The site on this Saccharomycetales ferroxidase poses a problem of mixed chemistry. The target's strands expose a hydrophobic surface of Ile68, Ile77, Val79, Trp90 and Pro98, interrupted by polar Asn81 and Ser92 and bordered by Arg100 and Arg112. A binder must cover the greasy parts without leaving polar groups buried and unpaired.

Target sequence: MGSMMSTRFESIASSTTGQNIPESVLNLKQDDYRRLADDTLELISTDLEDFFEDKNILDADVENSAGILTINTTKGIYVINKQPPNKQLWLSSPLSGPKRFDYLDKQWKCMRNNRKLYDILKEEVNQIFGDFQFSEEF

Starting nanobody: QVQLQESGGGLVQAGGSLRLSCAASGNSISNDWMGWYRQAPGKEREFVAAIVIGDITNYADSVKGRFTISRDNAKNTVYLQMNSLKPEDTAVYYCASIPYDYWGQGTQVTVSS

Modelled complex:
């Protein structure tokens, strides 16, 4: 069990960026990743659904199904997708493009620029709609 | 590992069109998130277009309506159709595979006024 998880992730860790992946990312168990990722997608979906309803926003929609969260907006479609082999979340933003996130220090962080998924989504949803806050950080 | 090679760049007059190709080798890209980025002299590399799961596409505001990203899985190739080109589109265009952060060598696009 441990050798399979470690070996697979170590291959990814030596990618074109040359960055060493932190031990906490390498040791994250797949069942824990699945729970954390599912909880994150559900939190995002629920908070946005509540926000769209509270503000009577009718030209946006959010759907979370089969590990794929989509947010339809007038600016385009956000996609947030689970990536179990890498224990990541991937984001495609119509404003800022694709990004990938590792789970570090109880948050989803992009190693290339140290930005949190939480911050990116909060900023961009506020740019499109205004007056939005998530119920908790992720 | 995936290796990416861009082609199709060149010199074109404003209002013209070009089609960039990004041929992938080593692994299939049929399920990968793929993107095009560009870098003008003295500027940071910027997002242009992406094609992701379910063939959902996204575009930077500066190219929306003019550029189209597509993929041909049989040829393991991603395309960028660029129409109504402007001098501001002058840049080196890079193809990228986002899952493993692989980049091509880039292809120069120059749009003359």

Numbering runs sequentially along each chain, without antibody conventions. All structures and binding outcomes are computational estimates, and none has been measured. Each mutant is made from the incumbent, the best binder so far.

## Mutant 1

In I53M/N58Y/Y100F, the key polar residue replaced is CDR2's Asn58, which hydrogen-bonds to the target's Ser92 and Ile77 backbone. Binder Ile53 rests on target Ile68, and CDR3's Tyr100 grazes target Arg100. The mutant is predicted to underperform the incumbent badly. No reliable pose emerges, so lost hydrogen bonds are only a possible cause.

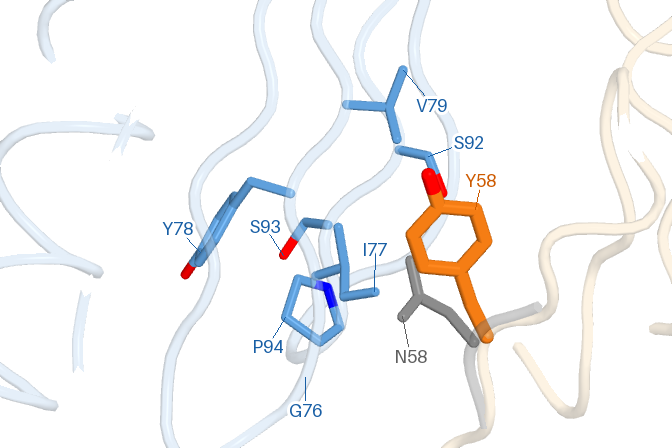
N58Y overlaid on the earlier pose, with the old side chain gray, the new orange, and target residues including Ile77 and Ser92 blue. These views use one predicted model apiece and draw its polar contacts as dashes; only those that persist from model to model count as bonds in the text.

## Mutant 2

W33L/N58F changes Asn58 along with CDR1's Trp33, which lies across target Val79, Asn81 and Trp90 through Ser92. The modelled association seems to deteriorate sharply. The binder cannot be placed confidently; leucine probably covers too little, and phenylalanine cannot replace an amide.

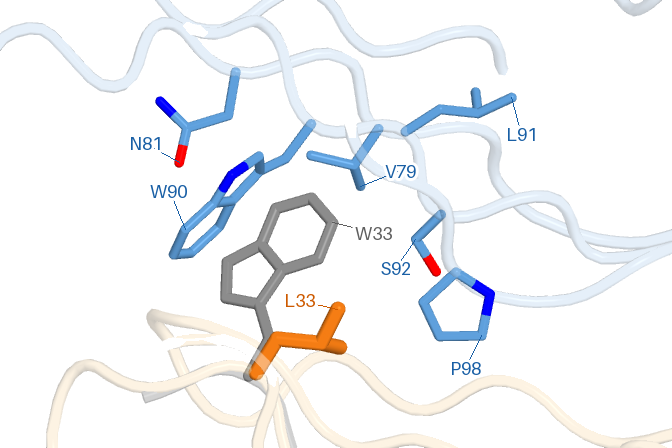
W33L overlaid on the earlier pose, near target Val79 and Trp90.

## Mutant 3

N58D/Y100F/Y102E alters the hydrogen-bonding Asn58, the glancing Tyr100, and CDR3's Tyr102, which has no steady partner. The binder is expected to bind far less tightly. Its pose is uncertain, perhaps because aspartate keeps asparagine's shape but loses its hydrogen-bond donor.

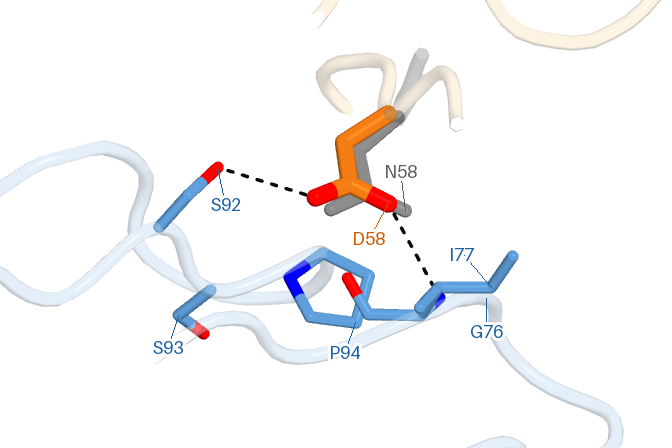
N58D beside target Ile77 and Ser92.

## Mutant 4

I53L/N58D/Y102I replaces Ile53, which touches target Ile68, together with the Asn58 amide and the unengaged Tyr102. The predicted hold loosens greatly. No dependable pose remains, and a second failure in different company casts suspicion on Asp58.

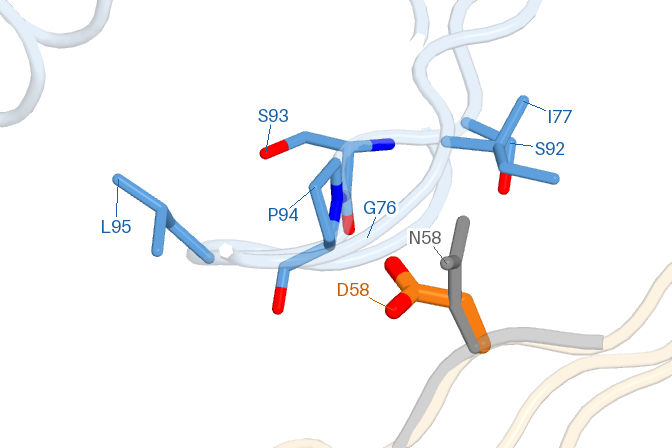
N58D overlaid on the earlier pose, near target Ile77 and Pro94.

## Mutant 5

W33E/N58T/Y100N removes the indole on the target's strands, the amide at target Ser92 and the ring near target Arg100. In the computation, this binder falls far below the incumbent. Its placement is unresolved, though burying glutamate on hydrophobic surface would likely be costly.

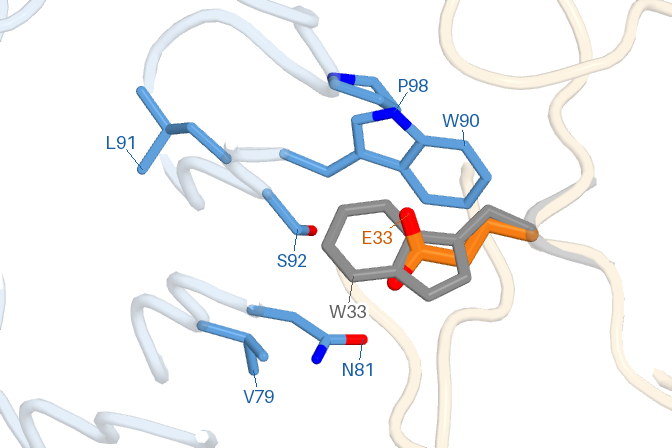
W33E overlaid on the earlier pose, near target Val79 and Trp90.

## Mutant 6

W33M/N58I exchanges the broadly packed Trp33 and hydrogen-bonded Asn58 for nonaromatic hydrophobes. Predicted binding comes out much weaker. No convincing pose forms, suggesting that hydrophobicity alone cannot replace this pair.

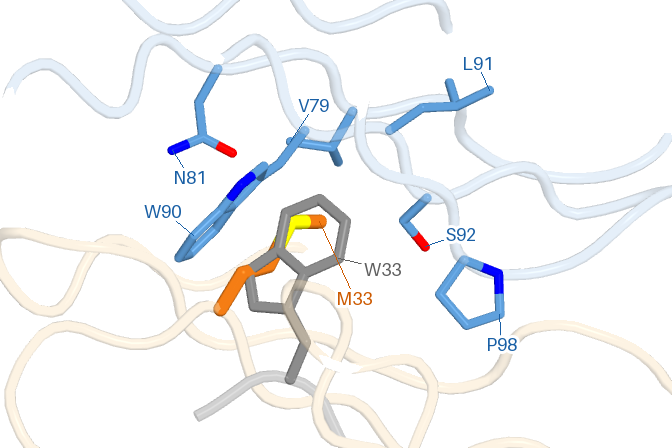
W33M beside target Val79, Asn81 and Trp90.

## Mutant 7

S28D/G54L changes a CDR1 serine and a CDR2 glycine, neither steadily touching the target. The mutant is predicted to perform like the incumbent. The pose shifts, but neither new side chain finds a partner, which may explain the indifference. The starting design stays.

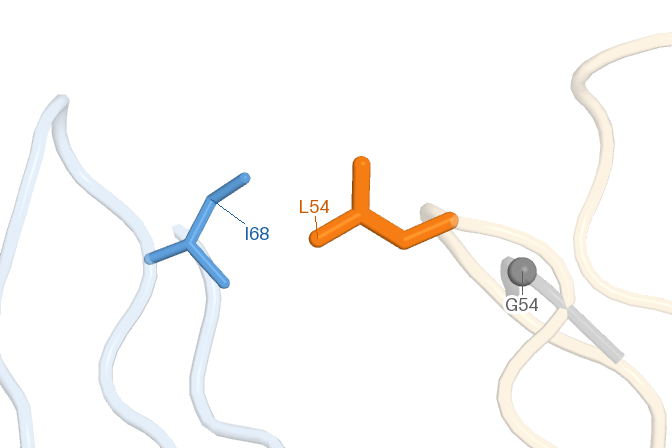
G54L near target Ile68.

## Mutant 8

W33Y/G54L/Y100D replaces Trp33 on the target's strands, the free Gly54, and Tyr100 at the edge of target Arg100. The modelled association seems to improve, and this becomes the incumbent. Binder Tyr33 hydrogen-bonds to target Asn81 and contacts target Trp90 and Pro98, while binder Ile53 gains target Val79 and Asn81. Leu54 and Asp100 make no steady contacts, so the tyrosine is a plausible contributor, though its effect is not isolated.

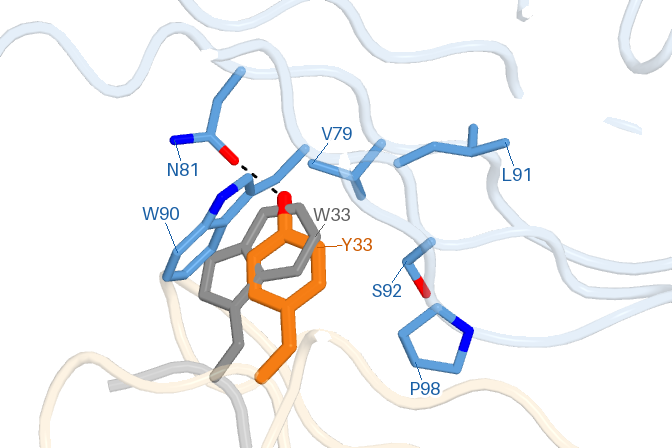
W33Y among target Asn81, Trp90 and Pro98.

## Mutant 9

Y33N/P99W changes that tyrosine and CDR3's Pro99, which sits against target Trp90 and Arg100. The binder is expected to bind much less tightly. In a shifted pose, Trp99 reaches target Thr16 and Arg100, but Asn33 retains only target Pro98, and Ile53 loses its recent gains. The added contacts apparently cannot repay the lost packing.

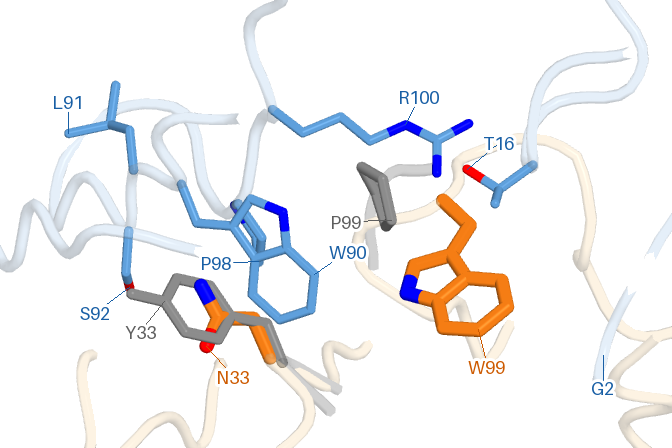
P99W and Y33N with target Thr16, Trp90, Pro98 and Arg100.

## Mutant 10

Y33D/D100F replaces Tyr33, bonded to target Asn81, and the unpartnered Asp100. The predicted hold loosens. The binder moves, leaving Asp33 on target Trp90 alone and Phe100 just brushing target Thr16 and Arg100. A short carboxylate probably covers this surface poorly.

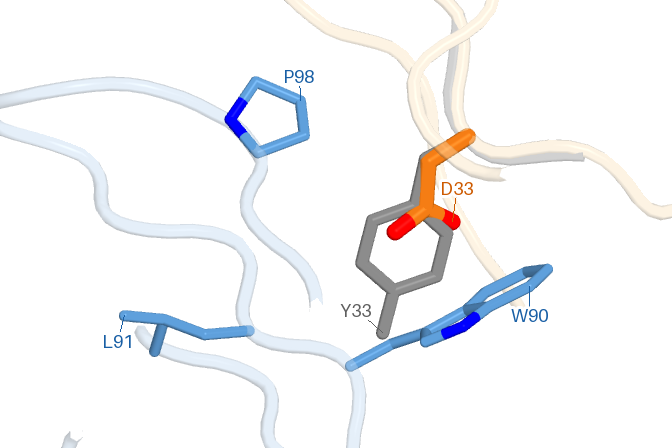
Y33D near target Trp90 and Pro98, with the old binder overlaid on the new pose.

## Mutant 11

Y33D/D100Y again takes Tyr33 off the target's strands, now restoring tyrosine in place of the unpartnered Asp100. This binder is computed to underperform the incumbent severely. It has no reliable pose, so contacts cannot explain why it fares worse than the Phe100 version.

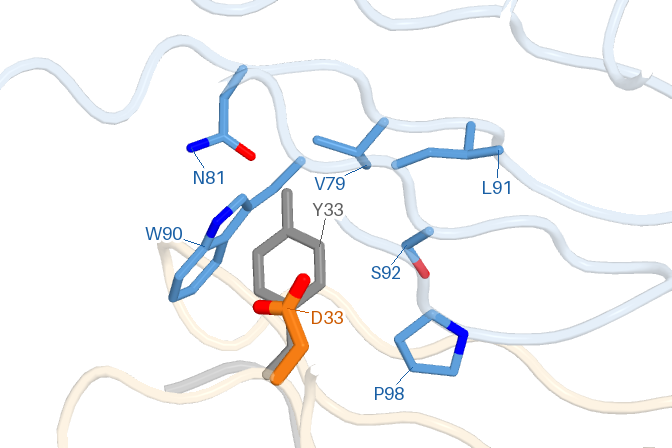
Y33D beside target Asn81, Trp90 and Pro98.

## Mutant 12

Y33Q/I98L alters Tyr33 and CDR3's Ile98, both touching target Pro98. Predicted binding comes out weaker. Both replacements keep that contact, but Gln33 misses target Asn81 and Trp90. The shifted pose pairs binder Asp100 with target Arg100, yet costs packing by binder Phe47, Ala50 and Ile53, probably a net loss.

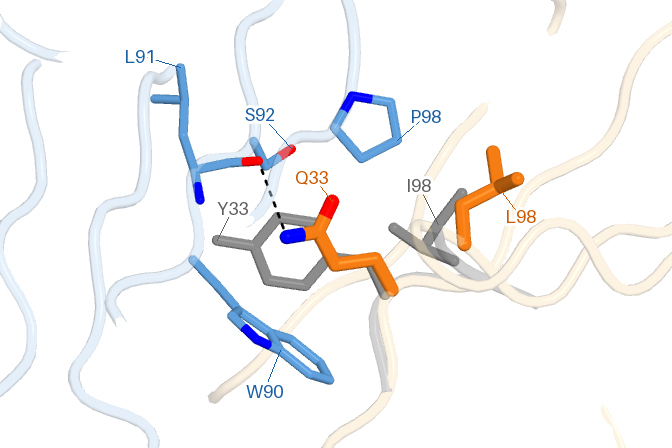
Y33Q and I98L near target Ser92 and Pro98, with the old binder overlaid on the new pose.

## Mutant 13

Y33D/N58I/D101I replaces the hydrogen-bonding Tyr33 and Asn58, plus CDR3's Asp101, which forms a salt bridge with target Arg100. The mutant is predicted to fall far short of the incumbent. No credible pose survives, plausibly because three polar anchors go at once.

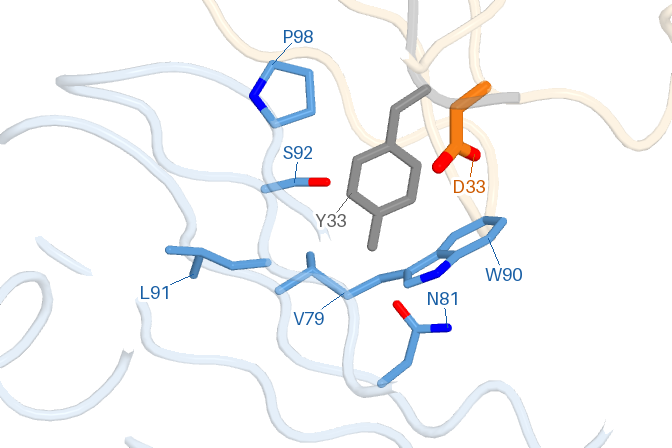
Y33D among target Asn81, Trp90 and Ser92.

## Mutant 14

T57K/Y102D changes CDR2's Thr57, which lacks steady contacts, and Tyr102, which skims target Thr16. The modelled association seems to improve, and both substitutions are kept. Neither new residue steadily touches the target, so the contacts leave this gain unexplained.

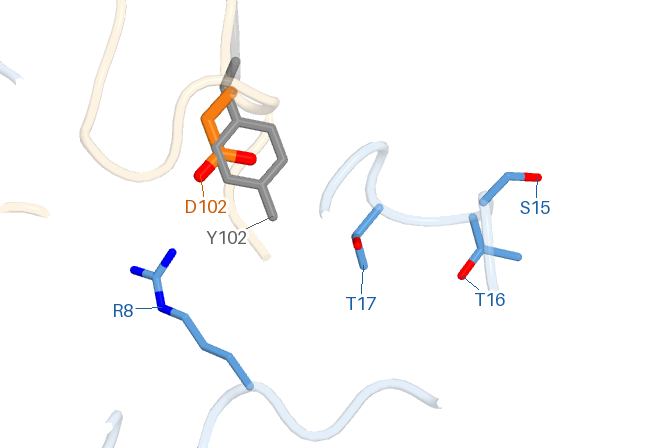
Y102D near target Arg8, Thr16 and Thr17.

## Mutant 15

Y33F/V52L/L54S removes the hydroxyl of Tyr33, the partner of target Asn81. It also enlarges Val52, seated on target Val79 and Ser92, and shrinks Leu54, which grazes target Ile68. The binder is expected to bind far less tightly. With the pose undetermined, either the missing hydroxyl or crowding by Leu52 could contribute.

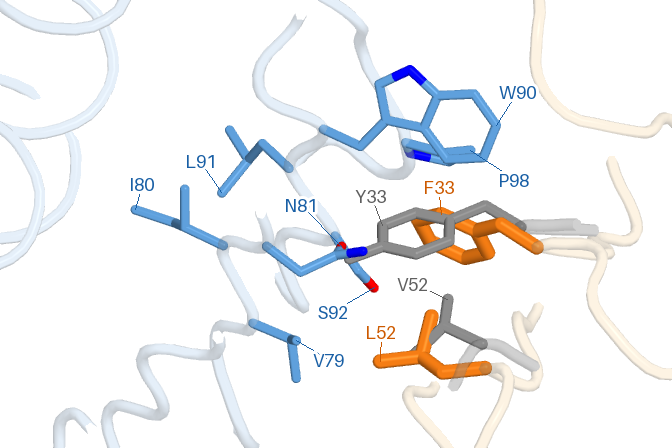
Y33F and V52L beside target Val79, Asn81 and Ser92.

## Mutant 16

I29L/I53L/I98L rebranches three binder isoleucines. CDR1's Ile29 has no steady contact, Ile53 covers target Ile68, Val79 and Asn81, and Ile98 meets target Trp90 and Pro98 through Arg100. The predicted hold tightens, giving a new incumbent.

Leu53 keeps the same partners, while Leu98 retains only target Pro98. As the pose shifts, binder Leu54 settles on target Ile68, and binder Pro99 gains target Pro98 and a backbone hydrogen bond to target Arg112. Tyr33 loses target Asn81 and Trp90, so those contacts appear dispensable here. The gain may reflect a better overall seating, with no single leucine earning the credit.

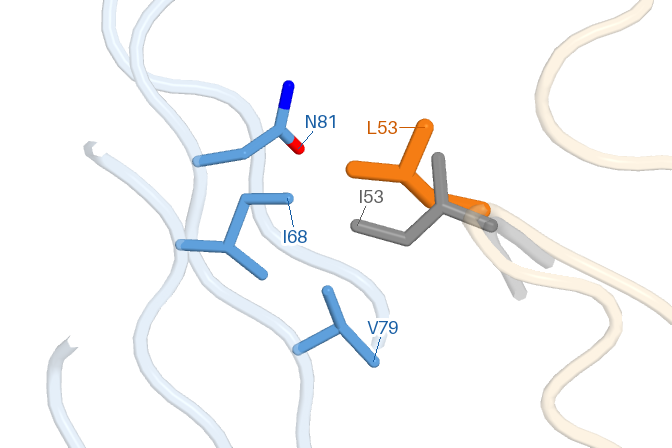
I53L against target Ile68, Val79 and Asn81.

## Mutant 17

D32K/P99W/D100H changes CDR1's Asp32, lying against target Trp90, and Pro99, against target Pro98 and Arg100. It also replaces Asp100, now salt-bridged to target Arg100 and Arg112. This binder is predicted to underperform the incumbent by a wide margin. No trustworthy pose results; lost charge pairing and tryptophan's bulk are both plausible causes.

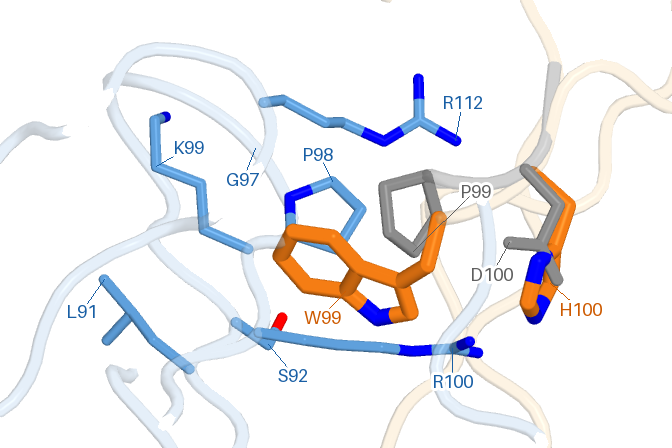
P99W and D100H overlaid on the earlier pose, near target Pro98, Arg100 and Arg112.

## What the predictions favor

The best design is mutant 16, carrying I29L/W33Y/I53L/G54L/T57K/I98L/Y100D/Y102D. It is predicted to bind far better than the starting nanobody, through a confidently modelled interface.

Final sequence: QVQLQESGGGLVQAGGSLRLSCAASGNSLSNDYMGWYRQAPGKEREFVAAIVLLDIKNYADSVKGRFTISRDNAKNTVYLQMNSLKPEDTAVYYCASLPDDDWGQGTQVTVSS

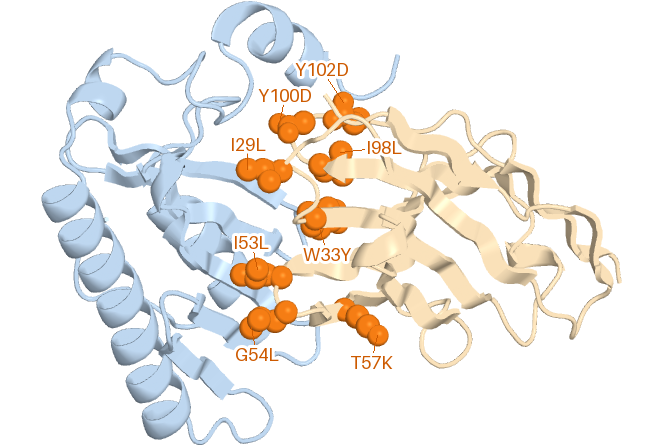
The final complex, with the target pale blue, the binder pale orange and side chains that differ from the start as orange spheres.

The predictions favor aliphatic side chains at binder positions 52, 53, 54 and 56, covering the target's strands around Ile68, Ile77 and Val79. Beside them, binder Asn58 bonds to the target's Ile77 backbone. Every mutant replacing it fares far worse, although each also carries other substitutions.

At binder position 33 they favor tyrosine, with tryptophan workable, while mutants with smaller or acidic residues all lose ground. Binder Tyr33, Leu98 and Pro99 gather around target Pro98. The target's arginines are best met by an acidic CDR3, initially through Asp101 and finally through Asp100.

The changes to avoid, judging from these combined substitutions, are losing the binder's amide at 58, shrinking its aromatic residue at 33, putting tryptophan at 99, and removing the carboxylate that pairs with target Arg100 and Arg112.